# Mutations in a minibinder against a Perciformes immunoglobulin V-set domain-containing protein

The target is an immunoglobulin V-set domain-containing protein from Perciformes.

Target sequence: MESKGSMLKLSLCHLLLSFSVSSAGSFVVNVTQSWYHAEENHNISLEWMFPTSTDPSPNALYVSCEMLINQTHSLMFHLYEGVEVPELQDKRFAGRVQWDKDVLREGRLRLHISRLQTNDSGLYWCEVDTSYGKNYKECHLNVTAVKDR

Starting binder sequence: SEEERLRRLMRRVARAIFGDEFSDEEVRELADRIAEIILEQIRQIRRGEVPESAEREYRRRVRAFIAQALEEFSGEDRDAARELYLTIMRLLDQ

Co-folded model of the target and the binder:
């Protein structure tokens, strides 16, 4: 028997179910900018945004942010149950990363990186896992040398 | 607009897919629902609400659906499938 249209209908259904995990995984993480630019020796603030309620539970909050350059993963920031775990931070970031606890309730993950170096340029990736879902988003940081333009 | 073109093309394509099973009015209603789902998916991608890997998979799924339509359709229906592909890709590439 010829199954005309059956393969086509299945292919259409497969397409329409894209992002269907969104009933449980409609949790979207965004970033304020896809590209951040700064000069060497300055500071910058990277910010991710995620959905939250008016009464979020910090005990269910997990955050992991990494820098990715040339296949090297360097952990920049980590929250376990809402509490920072600096022991996991890569030494390259030691003493240079601060976060803003006040805006976290608003669903904003704001990280301040100080004393920027040109080798801080790269892809930055944060995964946010909450009681409402989990997802991730990346952004790019480009740090330019003032004298090497 | 490209969104209006997508809705029009989806009505043509949906008739080719479902016309033997449903009335003209049922097909039109289904086509409009399918078009709105696709448009929202495109908007989610354009707003950066999905990972790059999910966008790549979405594009693969569009190509698979259209390739199957091009294999099964002839004449004006085949032309409509090709135009639907191009319209979706232009909207994604905005």
């Amino acid at each position: 028997m010829e199954s005309k249209g059956s393969m086509l209908k299945l292919s259409l259904c497969h397409l329409l179910l894209s992002f269907s995990v969104s009933s449980a995984g409609s949790f979207v993480v965004n970033v304020t900018q896809s590209w951040y630019h700064a000069e060497e020796n300055h500071n910058i603030s990277l910010e991710w945004m995620f959905p939250t309620s008016t009464d979020p539970s910090p005990n269910a909050l997990y955050v992991s942010c990494e820098m990715l350059i040339n296949q090297t993963h360097s952990l920049m920031f980590h929250l376990y149950e809402g509490v920072e775990v600096p022991e996991l931070q890569d030494k390259r970031f030691a003493g240079r990363v601060q976060w803003d606890k006040d805006v976290l309730r608003e669903g904003r993950l704001r990280l301040h990186i100080s004393r920027l170096q040109t080798n801080d340029s790269g892809l930055y990736w944060c995964e946010v896992d909450t009681s409402y879902g989990k997802n991730y988003k990346e952004c790019h940081l480009n740090v330019t040398a003032v004298k090497d333009r | 607009s490209e969104e209006e073109r997508l809705r029009r093309l989806m009505r043509r394509v949906a008739r080719a897919i479902f016309g033997d099973e449903f009335s003209d009015e049922e097909v039109r209603e289904l086509a409009d629902r399918i078009a709105e789902i696709i448009l929202e998916q495109i908007r989610q991608i354009r707003r950066g609400e999905v990972p790059e890997s999910a966008e790549r998979e979405y594009r693969r799924r569009v190509r698979a659906f259209i390739a199957q339509a091009l294999e099964e359709f002839s004449g004006e229906d085949r032309d409509a499938a090709r135009e639907l592909y191009l319209t979706i890709m232009r909207l994604l590439d905005q």

All structures and mutation effects described here are computed, and none is measured experimentally.

## Trial 1

Changing the binder's I to T at position 17 and Q to N at position 41 ranks worse than the starting design. Originally, I17 in helix 1 rests against target L8 and K9, while Q41 in helix 2 hydrogen-bonds to the backbone of target L15 and L16. The variant has no reliable pose, but reduced nonpolar surface or a shorter amide could be responsible.

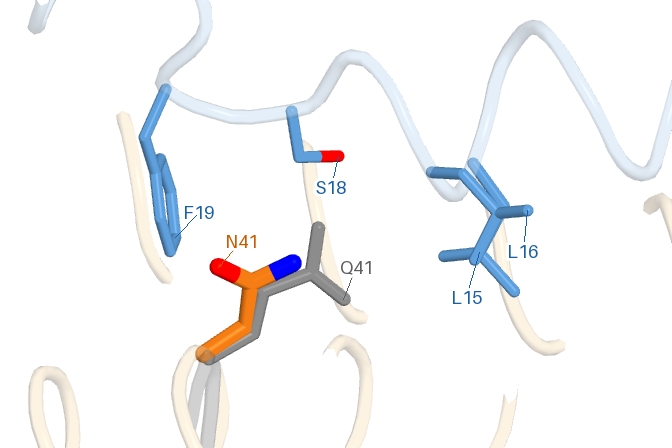
Q to N at position 41, overlaid on the earlier pose near target L15, L16, S18 and F19, with the old side chain gray, the new one orange and target residues blue. Here and below, any dashes link polar atoms that lie close in one sampled model; the text goes by what most predictions agree on, which may be fewer bonds.

## Trial 2

Q to F at position 41 is predicted to bind worse than the starting design. Its placement is uncertain. A phenyl ring might suit target F19, which glutamine also touches, but it cannot reproduce the hydrogen bonds to the target backbone.

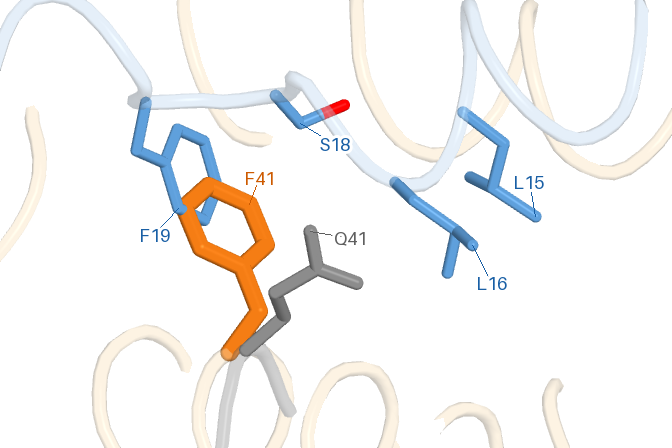
Q to F at position 41, overlaid on the earlier pose near target L15, L16, S18 and F19.

## Trial 3

R to V at position 61 with F to H at position 65 also comes out behind in the prediction. In helix 3, binder R61 hydrogen-bonds to target H14 and S18, and F65 covers target L8, S11, L12 and L15. Valine cannot make those bonds, and histidine is polar for a leucine-rich patch. No dependable pose emerges, and either mutation may be at fault.

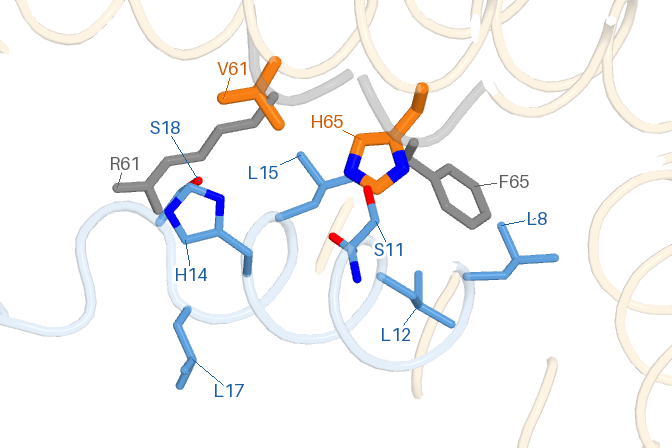
R to V at position 61 and F to H at position 65, overlaid on the earlier pose near target L8, S11, L12, H14, L15 and S18.

## Trial 4

E to K at position 71 gives a large predicted gain and becomes the best design so far. The helix 3 glutamate has no consistent partner, whereas lysine forms a salt bridge with target E81, so complementary charge is the likely benefit. Binder R56 also gains packing and a hydrogen bond with target Y136, while Y58 and R61 lose contacts with target S18.

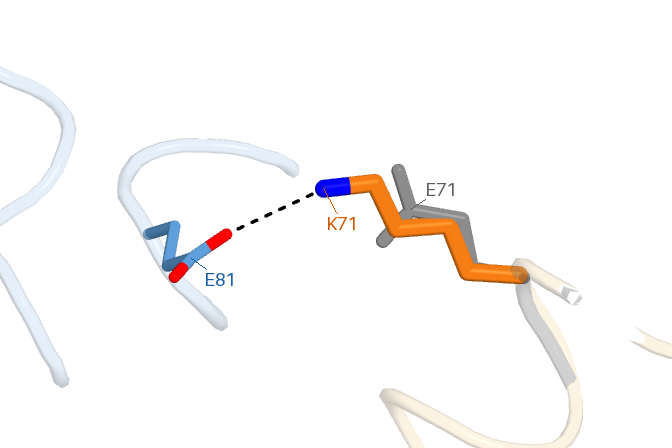
E to K at position 71 beside target E81, with the old binder overlaid on the new pose.

## Trial 5

Q to M at position 44 and Y to S at position 85 together rank far worse. In the best design so far, Q44 in helix 2 lies against target F19, and Y85 in helix 4 against target L88. Losing the tyrosine ring could leave that leucine uncovered, although the variant's pose is unreliable and neither mutation is tested alone.

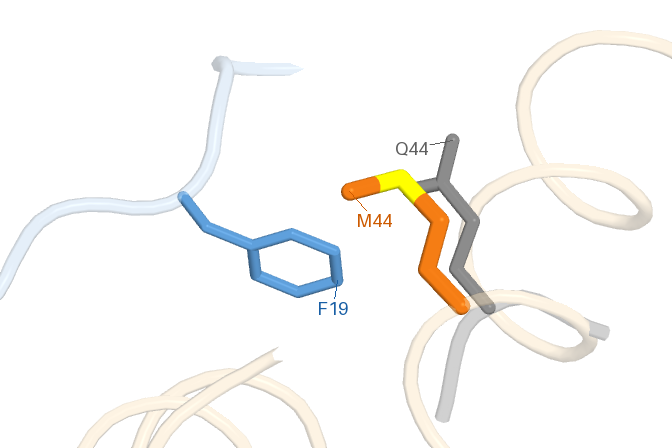
Q to M at position 44 beside target F19.

## Trial 6

A to D at position 64, combined with F to L at position 73, is predicted to stabilize the complex, and both are kept. Alanine in helix 3 only grazes target S11 and Y80, while the larger aspartate packs against target Y62 and Y80. In the loop, leucine preserves phenylalanine's nonpolar contact with target L8. Binder R60 also gains contacts with target Y62 and D129. Broader coverage of the target's strands may help, but the credit cannot be divided.

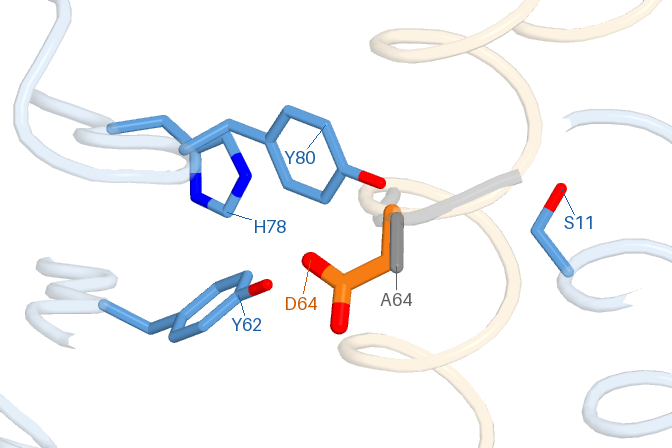
A to D at position 64 among target S11, Y62, H78 and Y80.

## Trial 7

A large predicted loss follows Q to E at position 41 and R to Y at position 63. Binder Q41 now donates hydrogen bonds to the backbone of target L15 and L17, which a carboxylate cannot do. R63 in helix 3 hydrogen-bonds to target S64 and pairs with target E66, and tyrosine lacks the charge for that pairing. These explanations are tentative because the variant cannot be placed reliably.

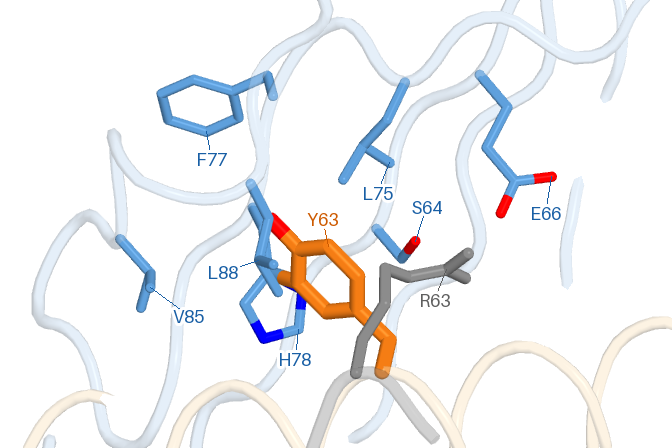
R to Y at position 63 near target S64, E66, L75, H78 and L88.

## Trial 8

With R to L at position 61 and I to L at position 66, the design ranks far worse, and its pose is uncertain. Binder R61 hydrogen-bonds to target S20 and the backbone of target H14, L17 and S18, while I66 only brushes target L88. As with valine earlier, removing arginine's donors seems the likelier problem, though position 61 is never changed alone.

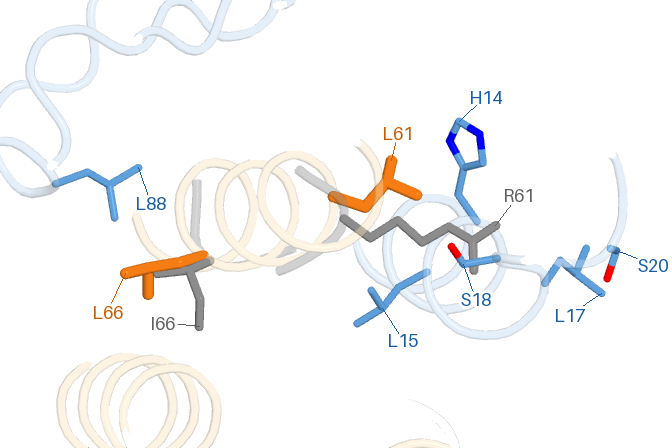
R to L at position 61 and I to L at position 66 near target H14, L15, L17, S18, S20 and L88.

## Trial 9

I to L at position 37 leaves the prediction essentially unchanged and is not kept. Isoleucine in helix 2 packs against target L16, which leucine scarcely reaches. This contact appears to tolerate some loosening when the side chain stays nonpolar.

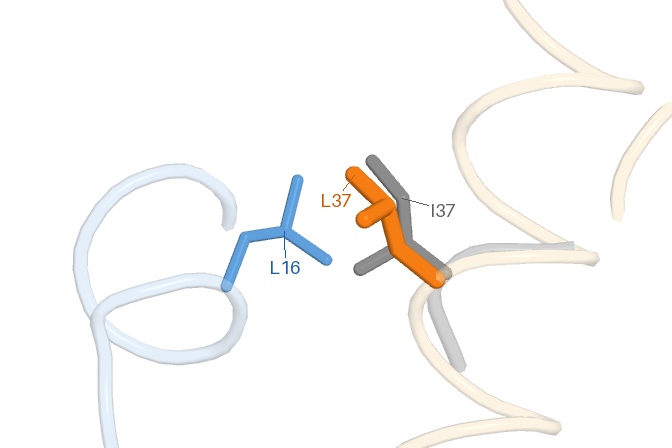
I to L at position 37 beside target L16.

## Trial 10

I to S at position 17 is predicted to destabilize the complex. Isoleucine contacts target L8 and K9, whereas serine only skims L8. Binder L73 loses its contact with that leucine too. Together with the earlier threonine variant, this suggests that the site needs a sizable hydrophobic side chain.

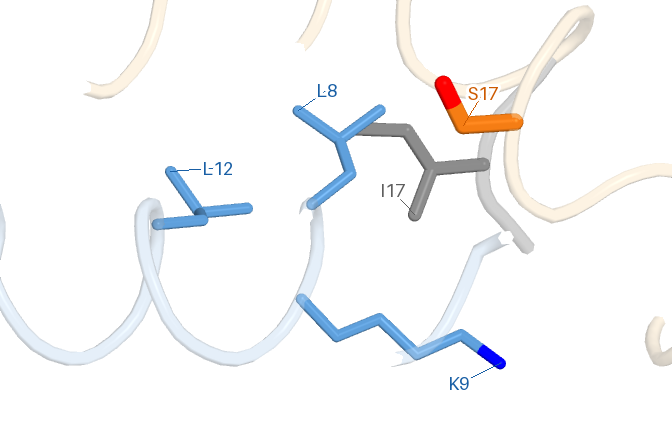
I to S at position 17 near target L8, K9 and L12.

## Trial 11

F to L at position 65 plus A to W at position 67 comes out far behind in the prediction. Binder F65 spans target L8, S11, L12 and L15, and A67, also in helix 3, sits against target Y80 and V85. Leucine may underfill the first site, or tryptophan may crowd the second. Without a trustworthy pose, the cause remains open.

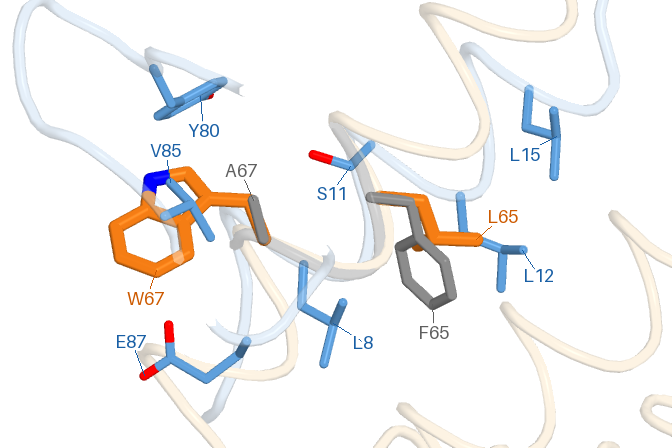
F to L at position 65 and A to W at position 67 near target L8, S11, L12, L15, Y80 and V85.

## Trial 12

The pairing of R to Q at position 59 and L to M at position 73 is predicted to bind far worse. Arginine in helix 3 packs against and hydrogen-bonds to target H73, which the shorter glutamine hardly contacts. Methionine likewise retains little of leucine's contact with target L8. Binder D93 also loses contacts with target T72 and H73, so the loss may reflect loosening at several sites.

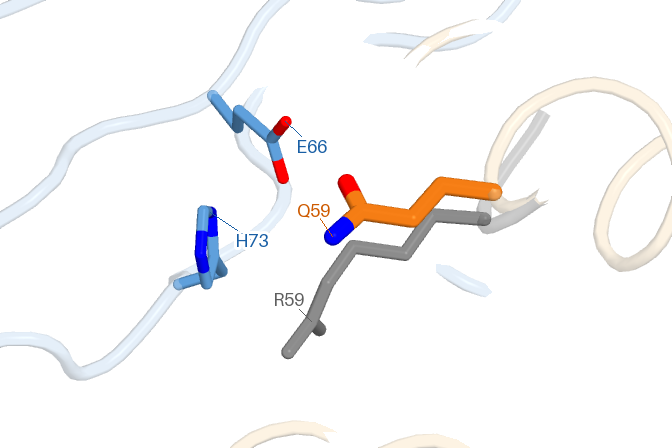
R to Q at position 59 near target E66 and H73.

## Trial 13

Q to P at position 41 ranks worse. Proline still touches target F19 but loses the hydrogen bonds to the backbone of target L15 and L17. Binder Q44 and I45 also lose contact with F19, perhaps because proline distorts helix 2. Every replacement tried for this glutamine alters its reach or removes its donor group.

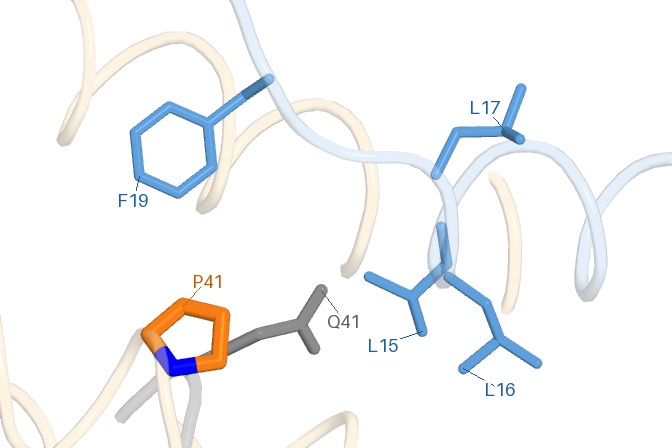
Q to P at position 41 near target L15, L16, L17 and F19.

## Trial 14

R to N at position 47 and A to N at position 67 come out ahead in the prediction, and both carry forward. Neither side chain at position 47, in helix 2, has a steady target contact. Binder N67 keeps alanine's contact with target Y80, gives up target V85 and adds a hydrogen bond to target H78. That bond plausibly explains the gain, although the mutations are not separated.

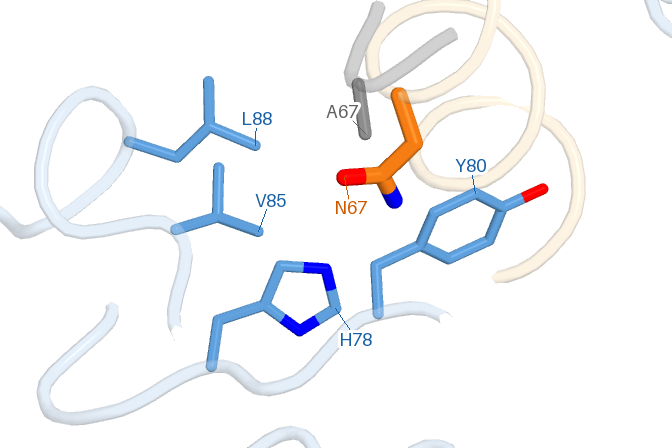
A to N at position 67 near target H78, Y80, V85 and L88.

## Trial 15

R to S at position 56 with R to M at position 63 produces a large predicted loss. In helix 3, binder R56 lies against target W125 and Y136 and hydrogen-bonds to the latter, while R63 engages target S64, E66 and H78. The variant's pose is unresolved, but serine probably lacks the reach for the aromatic pair, and methionine cannot form the salt bridge.

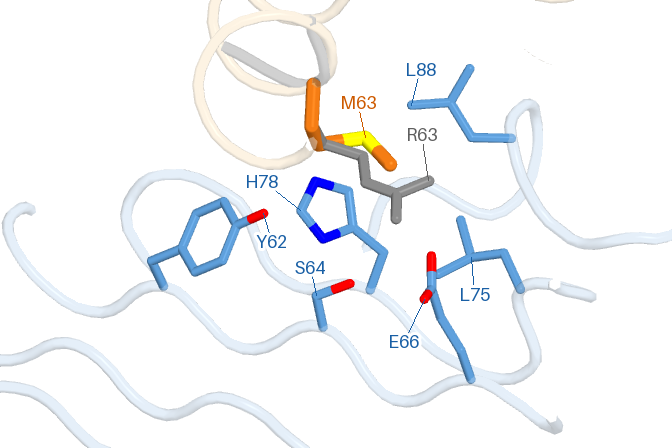
R to M at position 63, overlaid on the earlier pose near target S64, E66 and H78.

## Trial 16

E to D at position 21 and D to E at position 93 rank far worse. In helix 1, position 21 keeps its salt bridge with target K9. In helix 4, the longer glutamate still contacts target T72 and H73 but loses a hydrogen bond to the H73 backbone. Binder L70 and R82 also stop packing against target E87. Side-chain length may matter, though these modest changes do not fully explain so large a loss.

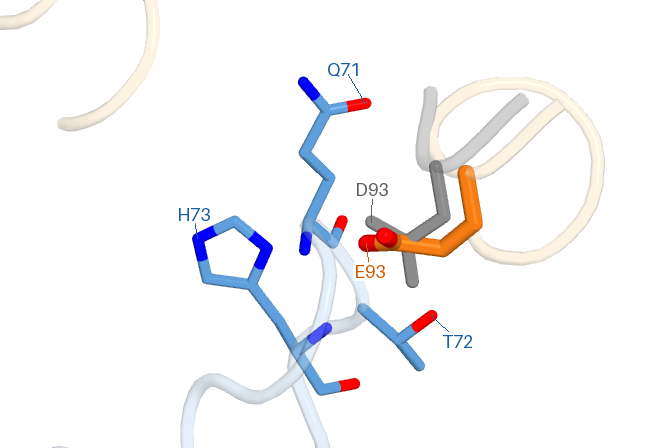
D to E at position 93 near target Q71, T72 and H73.

## Trial 17

The prediction puts F to W at position 18 with R to E at position 63 far behind. Tryptophan in helix 1 keeps phenylalanine's contacts with target K9 and L12. Binder E63 still hydrogen-bonds to target S64, but places a negative charge beside target E66, where arginine forms a salt bridge. Repulsion is the likelier cause.

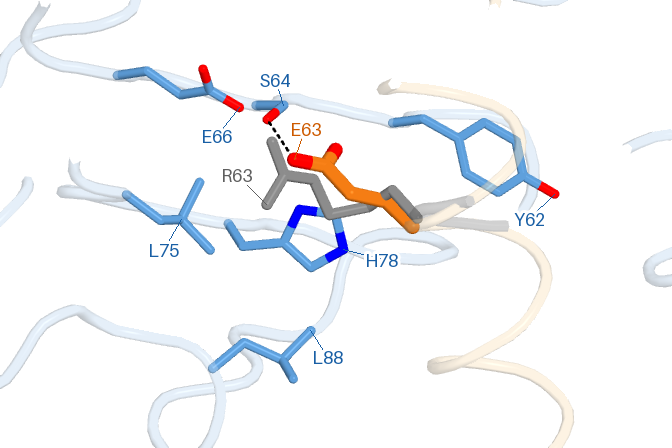
R to E at position 63 near target S64, E66 and H78.

## Trial 18

R to K at position 63 and L to F at position 86 are predicted to bind better, and both are kept. Lysine retains the salt bridge with target E66 and packs against target S64, giving up arginine's hydrogen bond there and its contact with target H78. In helix 4, phenylalanine reaches target L88, where leucine has no steady contact. Preserved charge and added nonpolar packing could together explain the gain.

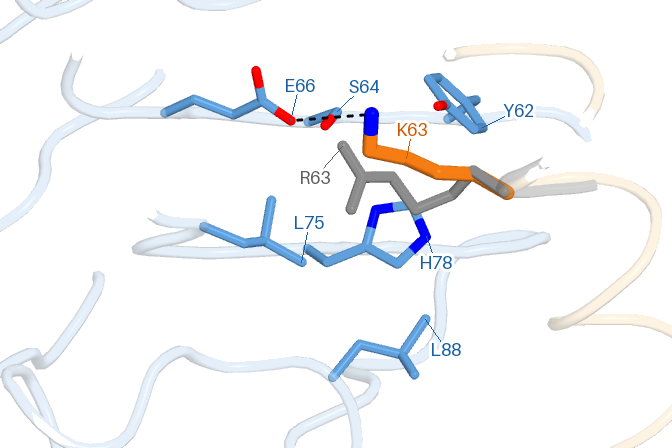
R to K at position 63 near target S64, E66 and H78.

## What the predictions favor

The best design overall combines the mutations from trials 4, 6, 14 and 18. It ranks far better than the starting design, and its predicted interface is confident.

Final binder sequence: SEEERLRRLMRRVARAIFGDEFSDEEVRELADRIAEIILEQIRQIRNGEVPESAEREYRRRVKDFINQALKELSGEDRDAARELYFTIMRLLDQ

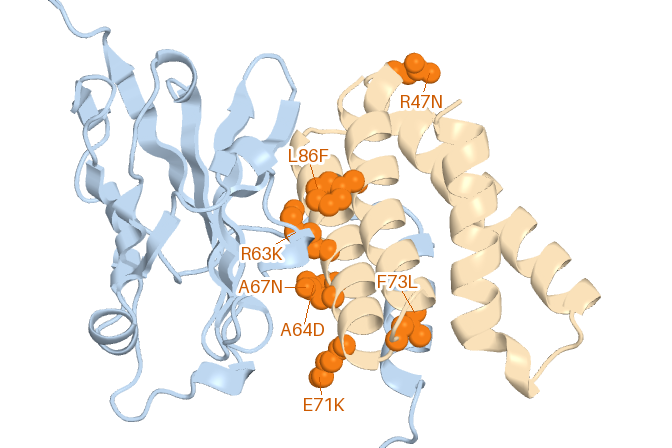
The final complex, with the target pale blue, the binder pale orange and side chains that differ from the start as orange spheres.

Along the target's helical stretch around L8, L12, L15 and L16, the predictions favor hydrophobic coverage, supplied by binder I17, F18, I34, I38, F65 and L73. The adjoining target backbone calls for long hydrogen-bond donors, provided by binder Q41 and R61.

Across the target's strands and loops, they favor positive side chains at binder positions 71 and 63, facing target E81 and E66. Binder R56, R59, N67 and D93 add hydrogen bonds, while Y85 and F86 cover target L88. Evidence for these assignments is clearest at positions 17, 41 and 71, which are tested alone.

The predictions disfavor small polar residues at binder position 17, replacing Q41, and an acid at position 71. Paired mutations also argue against removing the positive charge at 63, the arginine at 61 or the phenylalanine at 65, and against a bulky ring at 67.